The target was a bacterial arginine repressor, a DNA-binding protein that regulates arginine metabolism. The site covered by the starting design, a helical minibinder of 64 residues, was a largely helical patch of leucine, isoleucine and methionine side chains, bordered by charged and polar groups.

Target sequence: MTKPKTISGKDTKTLIEALRMILQSNTVGTQEEIKLALEELGHEVNQSKISRLLRRLGAVKTTNERRQTIYTLPIDPAPPASKSIMSELITSIHTNESLIVIHTNPGSASLIGRLLDHHREPLMILGTVAGDDTVFIAPQSVKKIMKTLQLIQTFLAQMT

Starting binder sequence: SYEEQVRLHIEFFKARLRYEGASEEETERLARQLADEVERYNMTIEQVERRLFSIIDEFIARNQ

The two are predicted to dock like this:
């Protein structure tokens, strides 16, 4: 017999924050998976509650490249899944054998350059140079430049 | 335009705060604070950029 926890307004906000964390991990694709993840964090909720919270948060299902369905949160609670701020700032990302080049909206290159500089080591970046609308990125290893490119693309996609 | 660049910087700032684990409430509060500073001090885009990264750094340090 599971004793229900007394939930105040603060405890409900804590549950919503836990759910938000789970959804931001982009690792759960079913409500059963969400329930299990919440239980690991100390929250016991039924499927009806999870469904209502998902609707309250505006969570949506998407399909990734591996044909896995995941739940994710929109950035803007009003519109459905909208484009990210990074898609508004960045027009293209390209690479050759030596450099990764990001093109941005005019005046936005320094934002992207500073962002990447703060994460150099995990992204395998040696350094960046930002102009007005272009960021040149030197990889730590030209032999692993495609890995650096993948890490940068994944990192930028996580900023929603 | 200047107004569009400010908007993009504010949206970038919010996205960066969320990435660092800020709650929705704290993200909106800090974004409103930045927007108010931009208006009050007639900040250039360069100043907005430097300020937003300073606030993000403070948030990260406070929440380690």
């Amino acid at each position: 017999m599971t004793k229900p926890k007394t939930i105040s307004g603060k405890d409900t906000k804590t549950l919503i924050e836990a759910l938000r964390m789970i959804l931001q991990s982009n690792t759960v694709g079913t409500q059963e998976e969400i329930k299990l993840a919440l239980e690991e964090l100390g929250h016991e909720v039924n499927q009806s509650k999870i469904s209502r919270l998902l609707r309250r948060l505006g969570a949506v299902k998407t399909t990734n490249e591996r044909r896995q369905t995941i739940y994710t949160l929109p950035i803007d609670p009003a519109p459905p899944a909208s484009k990210s701020i990074m898609s508004e700032l960045i027009t293209s990302i390209h690479t050759n054998e030596s450099l990764i080049v990001i093109h941005t909206n005019p005046g936005s290159a320094s934002l992207i350059g500073r962002l990447l500089d703060h994460h150099r080591e995990p992204l395998m970046i040696l350094g960046t140079v930002a102009g007005d609308d272009t960021v040149f990125i030197a990889p730590q290893s030209v032999k692993k430049i495609m890995k650096t490119l993948q890490l940068i693309q994944t990192f930028l996609a996580q900023m929603t | 335009s200047y107004e569009e660049q400010v908007r993009l910087h504010i949206e970038f700032f919010k996205a960066r705060l969320r990435y660092e684990g800020a709650s929705e409430e704290e993200t909106e509060r800090l974004a409103r604070q930045l927007a108010d500073e931009v208006e009050r001090y007639n900040m250039t885009i360069e100043q907005v950029e430097r300020r937003l990264f300073s606030i993000i750094d403070e948030f990260i340090a406070r929440n380690q």

All structures and binding effects described here were predicted by computation, and none was measured. Each trial was built on the current lead, the best design up to that point, beginning with the starting sequence. Edits always refer to the binder.

Trial 1 combined L8M, E20Q and L52F. In helix 1, L8 rested against target E88 and L89 and E20 grazed target H119, while L52 in helix 3 just reached target L111. The variant scored far below the current lead. It could not be placed reliably on the target, so no contact explained the drop and no single edit could be blamed.

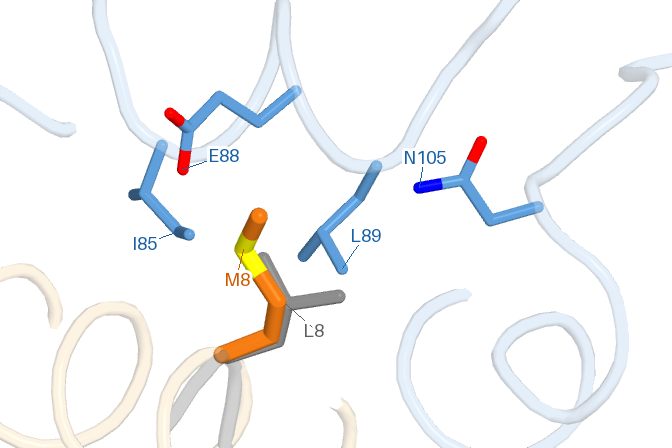
L8M is overlaid on the earlier pose near target I85, E88 and L89, with the old side chain gray, the new one orange and target residues blue. In every panel, a dashed line is a polar contact in that particular model; the text counts only contacts that most of the models share.

Trial 2 made L8F, E25S and R50Q. L8 lay against target E88 and L89, E25 in helix 2 had no lasting partner, and R50 in helix 3 sat near another positive charge, target R114. Together the edits were predicted to diminish binding. F8 kept target L89 but lost E88, and Q50 only brushed target R114. A poorly fitting ring may have outweighed any relief from charge repulsion.

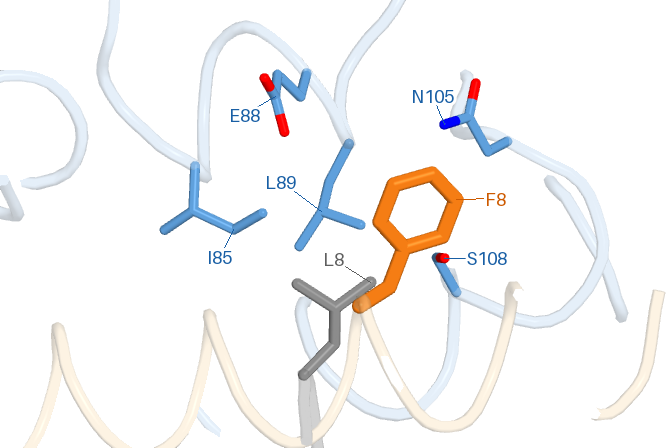
L8F is shown beside target I85, E88 and L89.

Trial 3 tested E49A alone, trimming a helix 3 glutamate that hydrogen-bonded to target S110 and lay along S110, L111 and R114. The edit was expected to reduce affinity. Alanine hardly reached those residues, and a new contact between binder Q5 and target G107 did not compensate. Position 49 probably needed a side chain long enough to cover this surface.

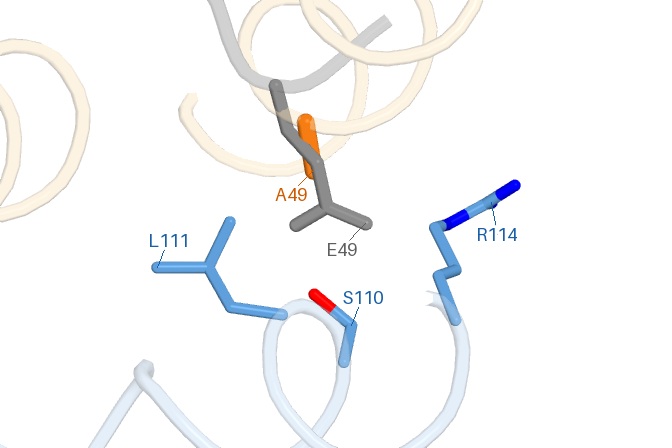
E49A is shown with target S110, L111 and R114.

In trial 4, E25D shortened a helix 2 residue that made no persistent contact with the target. Predicted binding was essentially unchanged, and the edit was not kept. Aspartate also stayed clear of the target and preserved the charge, which likely explained the lack of effect.

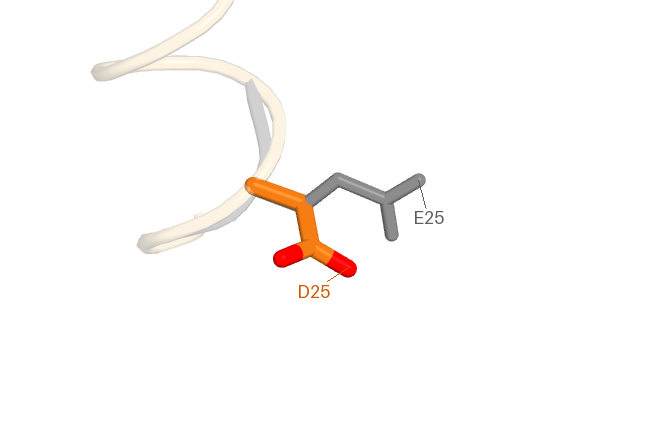
E25D is shown with the old binder overlaid on the new pose and no target residue near enough to draw.

Trial 5 brought together E11L, F12R and F53I. E11 leaned on target I85, F12 sat among target M86, L89, L111 and L115, and F53 covered target L111, R114, L115 and H118. This set was predicted to diminish binding greatly, and it yielded no dependable model of the complex. Burying arginine among nonpolar side chains was a plausible cause, though the other edits may have contributed.

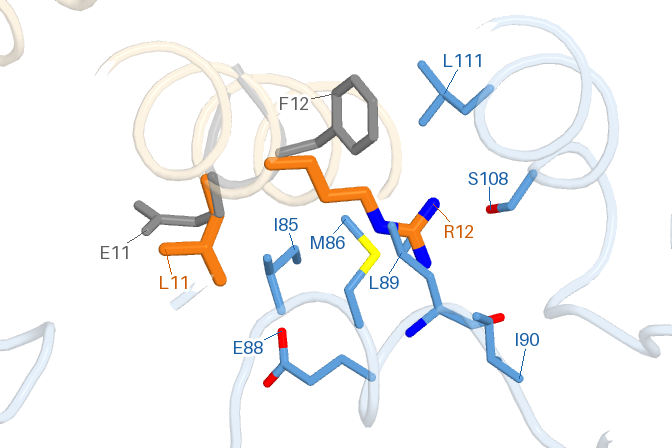
F12R and E11L are overlaid on the earlier pose near target I85, M86, L89 and L111.

Trial 6 carried F12I, Y19E and E24H. F12 occupied the nonpolar patch, Y19 farther along helix 1 lay against target F155, Q158 and M159, and E24 had no regular contact. The design scored far below the current lead, with its position on the target unresolved. Trading the tyrosine ring for a charge may have been costly, but the effect of isoleucine at position 12 could not be separated out.

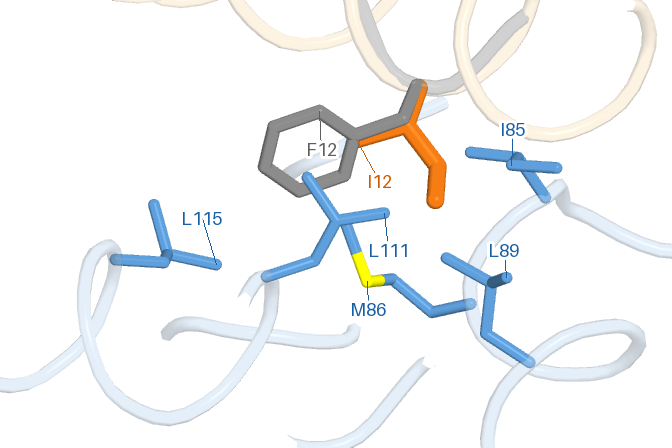
F12I is overlaid on the earlier pose among target M86, L89, L111 and L115.

In trial 7, F12M and Y19R replaced the same rings, one facing the patch around target L89 and the other facing target F155, Q158 and M159. The pair was expected to reduce affinity sharply. No trustworthy bound arrangement emerged. Methionine kept position 12 nonpolar, so the charge at position 19 was a reasonable suspect, although neither edit was tested alone.

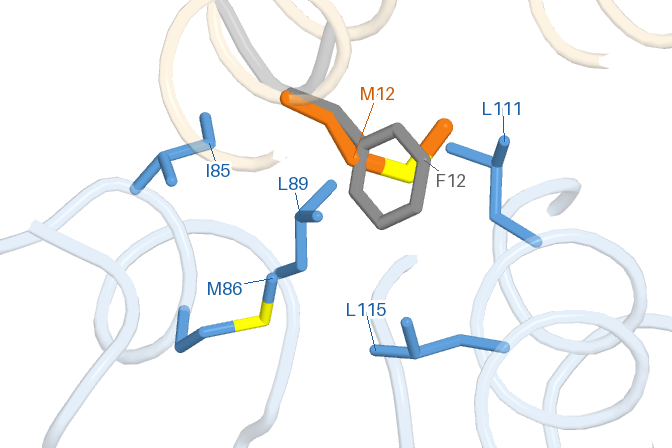
F12M is superimposed on the earlier pose beside target M86, L89, L111 and L115.

Trial 8 paired F12N, at the residue facing target M86 and the nearby leucines, with E24R, outside the interface in helix 2. The result scored far below the current lead and could not be positioned with confidence. A polar amide would likely find few hydrogen-bond partners in that patch, though an effect of the charge reversal could not be excluded.

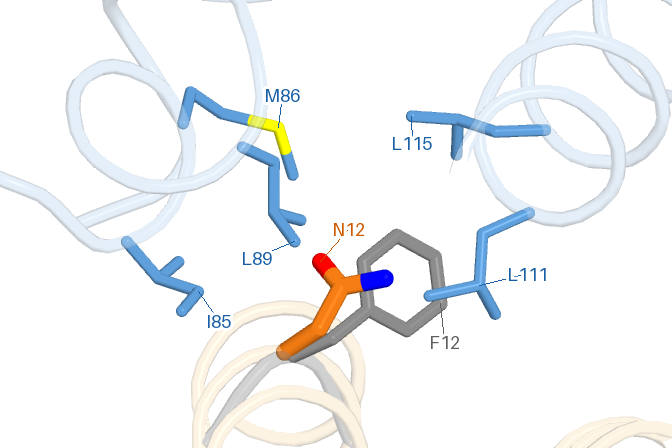
F12N is laid onto the earlier pose near target M86, L89, L111 and L115.

Trial 9 isolated L8F, changing the leucine next to target E88 and L89. On its own, the edit was predicted to diminish binding severely. F8 still touched target L89, but binder R7 lost its salt bridge to target E88, binder R18 lost its hydrogen bond to the target T160 backbone, and binder R50 moved away from target R114. The bulky ring apparently shifted the binder. The milder drop in trial 2 suggested that a companion edit, perhaps R50Q, had softened the damage.

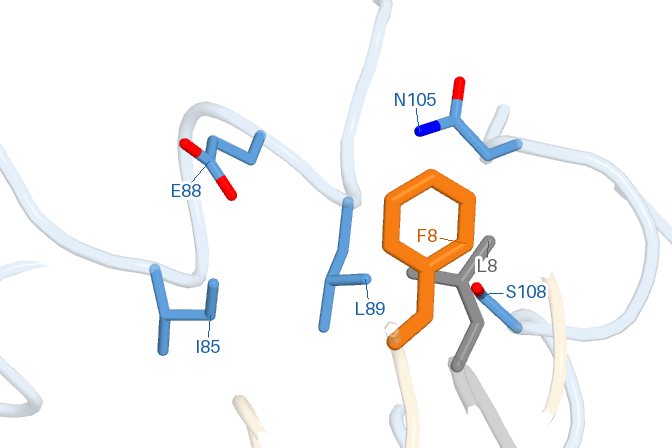
L8F is shown with target E88, L89, N105 and S108.

Trial 10 introduced Y19T, E20R and E49M. Y19 had contacted target F155, Q158 and M159, E20 had skimmed target H119, and E49 had spanned target S110, L111 and R114. These edits were expected to reduce affinity greatly. T19 made only glancing contacts, R20 found no stable partner, and M49 retained target S110 and L111. Binder R18 let go of target T160, although binder F12 gained target M159 and binder R16 bonded to target H119. Loss of the broad tyrosine surface was one likely contributor.

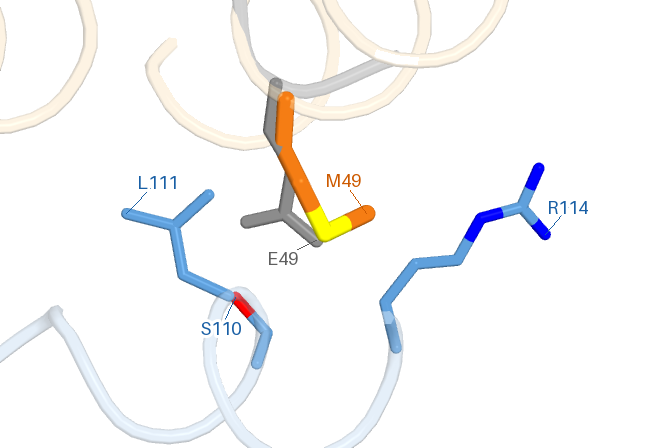
E49M is shown beside target S110, L111 and R114.

Trial 11 joined F12W, enlarging the ring set among target M86, L89, L111 and L115, to E25K, away from the interface. It scored far below the current lead. W12 held only target M86 and L115, while binder R7, L8 and R16 lost target E88, L89 and L115, respectively. Fresh contacts with target H119 and T160 did not make up for this. Tryptophan was probably too large to let helix 1 settle.

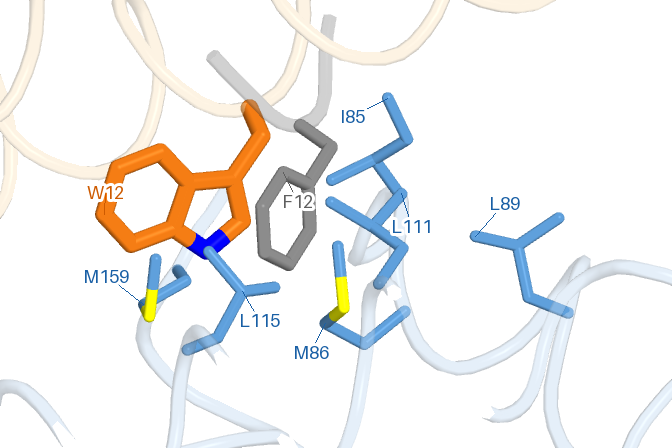
F12W is shown among target M86, L89, L111, L115 and M159.

Trial 12 made R50D and I56V in helix 3, where R50 stood close to target R114 and I56 had no consistent contact. The pair was predicted to boost binding and became the current lead. D50 formed a salt bridge with target R114, while V56 remained off the target. Turning repulsion into attraction was the likeliest explanation, although R50D was not tested separately.

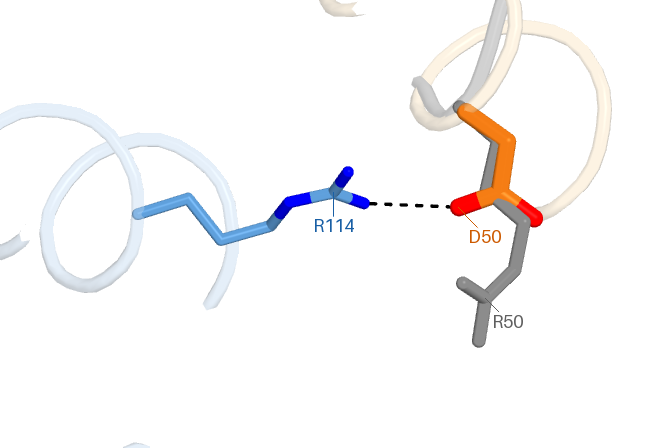
R50D is shown with target R114.

Trial 13 altered helix 1 with R7G, E11H and E20P. R7 had formed a salt bridge with target E88, E11 had rested on target I85, and E20 had lightly touched target H119. This variant scored below the current lead. H11 kept target I85, but G7 and P20 engaged nothing, and binder E49 and F53 lost packing against target R114 and L115, respectively. The missing salt bridge may have mattered, as may the tendency of glycine and proline to destabilize helices.

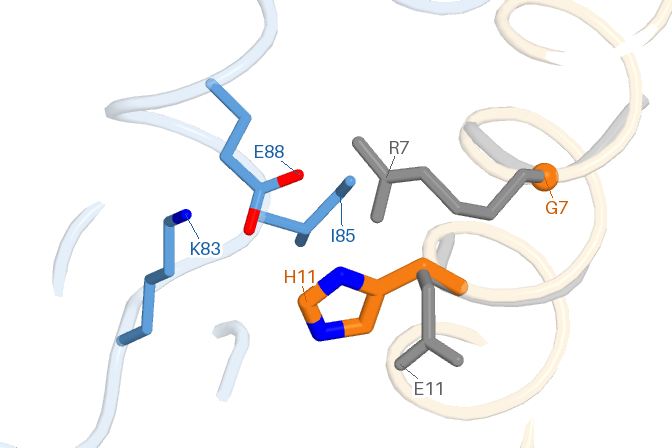
E11H and R7G are shown near target K83, I85 and E88.

Trial 14 consisted of F12V alone, replacing the ring that contacted target M86, L89, L111 and L115. The edit was expected to enhance affinity and was carried forward. Valine exchanged target L89 for I85 and kept the rest. Binder Y19 gained a hydrogen bond to target H119, and binder V56 and D57 reached target H118, though binder E49 lost some packing on target L111. A compact nonpolar residue seemingly let both helices seat better. This also hinted that the drops with isoleucine and methionine here owed much to the accompanying Y19 edits.

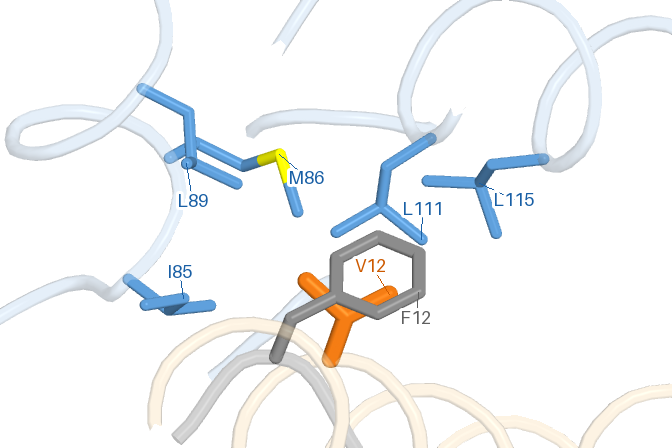
F12V is shown among target I85, M86, L89, L111 and L115.

Trial 15 combined R18A, Y19F and L52Y. R18 bonded to the target T160 backbone, Y19 bonded to target H119 while lying against it and F155, Q158 and M159, and L52 now had no firm contact. The combination was predicted to diminish binding markedly. F19 preserved the packing without the hydrogen bond, the A18 backbone bonded to target R55, and Y52 grazed target L111 and L115. Binder V12 and E49 lost packing on target L115 and S110, respectively. Either the lost hydrogen bonds or crowding by Y52 could have been responsible.

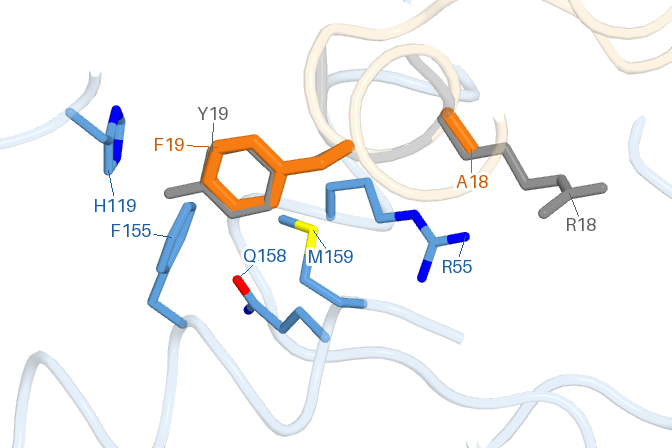
Y19F and R18A are shown near target R55, H119, F155 and M159, with the old binder overlaid on the new pose.

Trial 16 made L8K, V12S and E49L. L8 touched target L89, V12 nestled among target I85, M86, L111 and L115, and E49 made polar links to target S110, R114 and the L111 backbone. The design scored far below the current lead, and no reliable complex was obtained. Placing a charge and a hydroxyl against the nonpolar patch was a likely cost, with the share of E49L unknown.

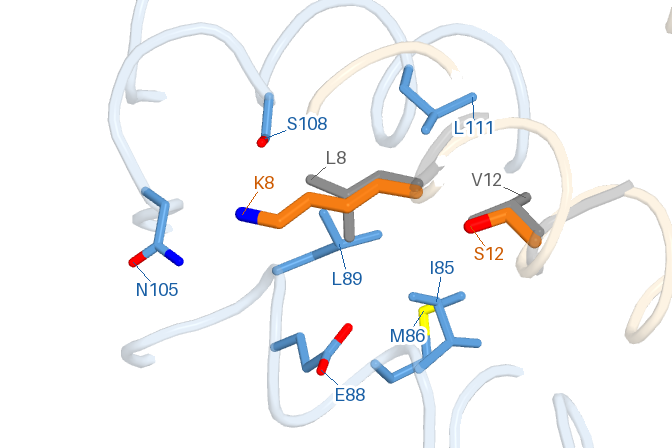
V12S and L8K are overlaid on the earlier pose near target I85, M86, L89 and L111.

Trial 17 introduced R16M, T27V and E49M. R16 lay on target L115 and M159 and bonded to H118, T27 in helix 2 was off the interface, and E49 had polar links to target S110, L111 and R114. The set was expected to enhance affinity, and all of it entered the current lead. M16 settled against target L115 and H118, and M49 covered target S110, L111 and R114. Binder E26 and F59 now engaged target R52, and the binder G21 backbone bonded to target R55. In exchange, binder V12, Y19 and V56 lost their links to target L115, H119 and H118, respectively. Long, flexible nonpolar side chains and a wider interface may both have helped, but no edit could be credited alone.

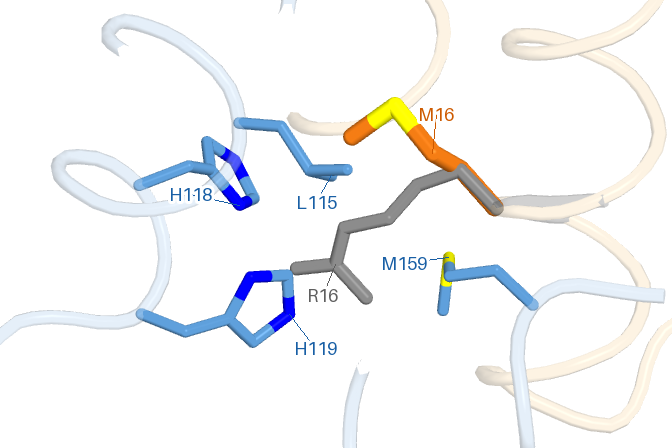
R16M is shown beside target L115, H118, H119 and M159.

Trial 18 tested Y19I, E26R and V56S. Y19 rested on target F155, Q158 and M159, E26 formed a salt bridge with target R52, and V56 just reached target H118. The variant scored far below the current lead. I19 kept the tyrosine's partners, but R26 and S56 had none. Binder L8 regained target E88, while binder G21 lost target R55 and binder F59 and N63 lost target R52. The charge reversal plausibly repelled this arginine-rich stretch of the target.

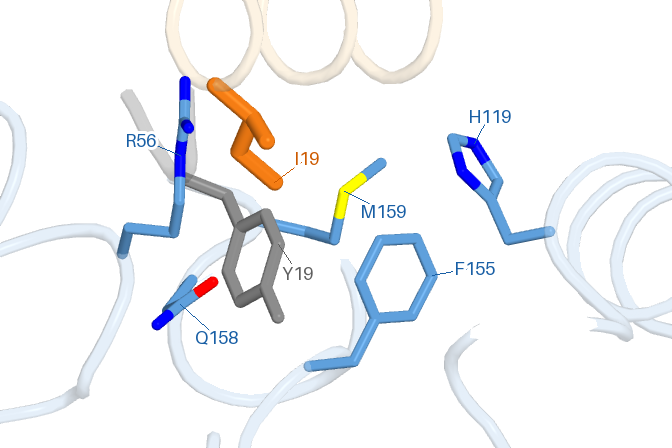
Y19I is shown with target R56, H119, F155, Q158 and M159.

The best design overall came from trial 17. It carried F12V, R16M, T27V, E49M, R50D and I56V, scored far above the start, and had a confidently predicted interface.

Final binder sequence: SYEEQVRLHIEVFKAMLRYEGASEEEVERLARQLADEVERYNMTIEQVMDRLFSIVDEFIARNQ

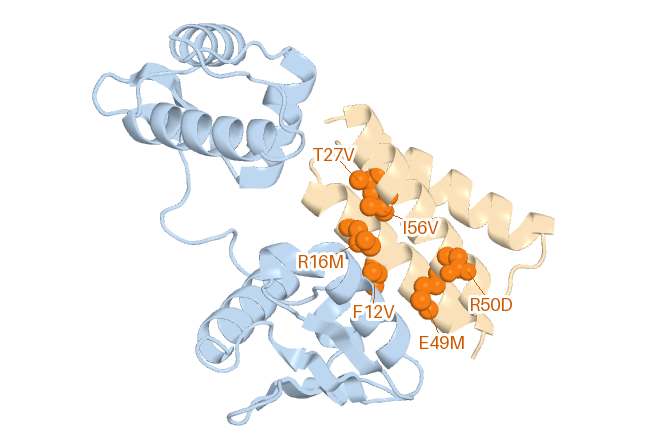
The final complex is shown with the target pale blue, the binder pale orange and the side chains that differ from the start as orange spheres.

The predictions favored a closely fitting nonpolar center on binder helices 1 and 3. That meant compact valine at position 12 against target I85, M86 and L111, and leucine at position 8 against target L89. Binder M16 and F53 covered target L115 and H118, and binder Y19 lay on target F155, Q158 and M159. Every design that replaced Y19 scored far lower, though always with other edits present. Position 49 appeared to need reach along target S110, L111 and R114, which either glutamate or methionine supplied.

Around that center, the predictions favored complementary charges, with binder R7 opposite target E88, binder D50 opposite target R114 and binder E26 opposite target R52. Hydrogen bonds from binder R18, E20, D57 and N63 completed the rim. They disfavored added bulk at positions 8 and 12 and alanine at 49. On the weaker evidence of combined edits, they also disfavored polar or charged residues in the nonpolar patch, glycine or proline in helix 1, and positive charges facing the target's arginines.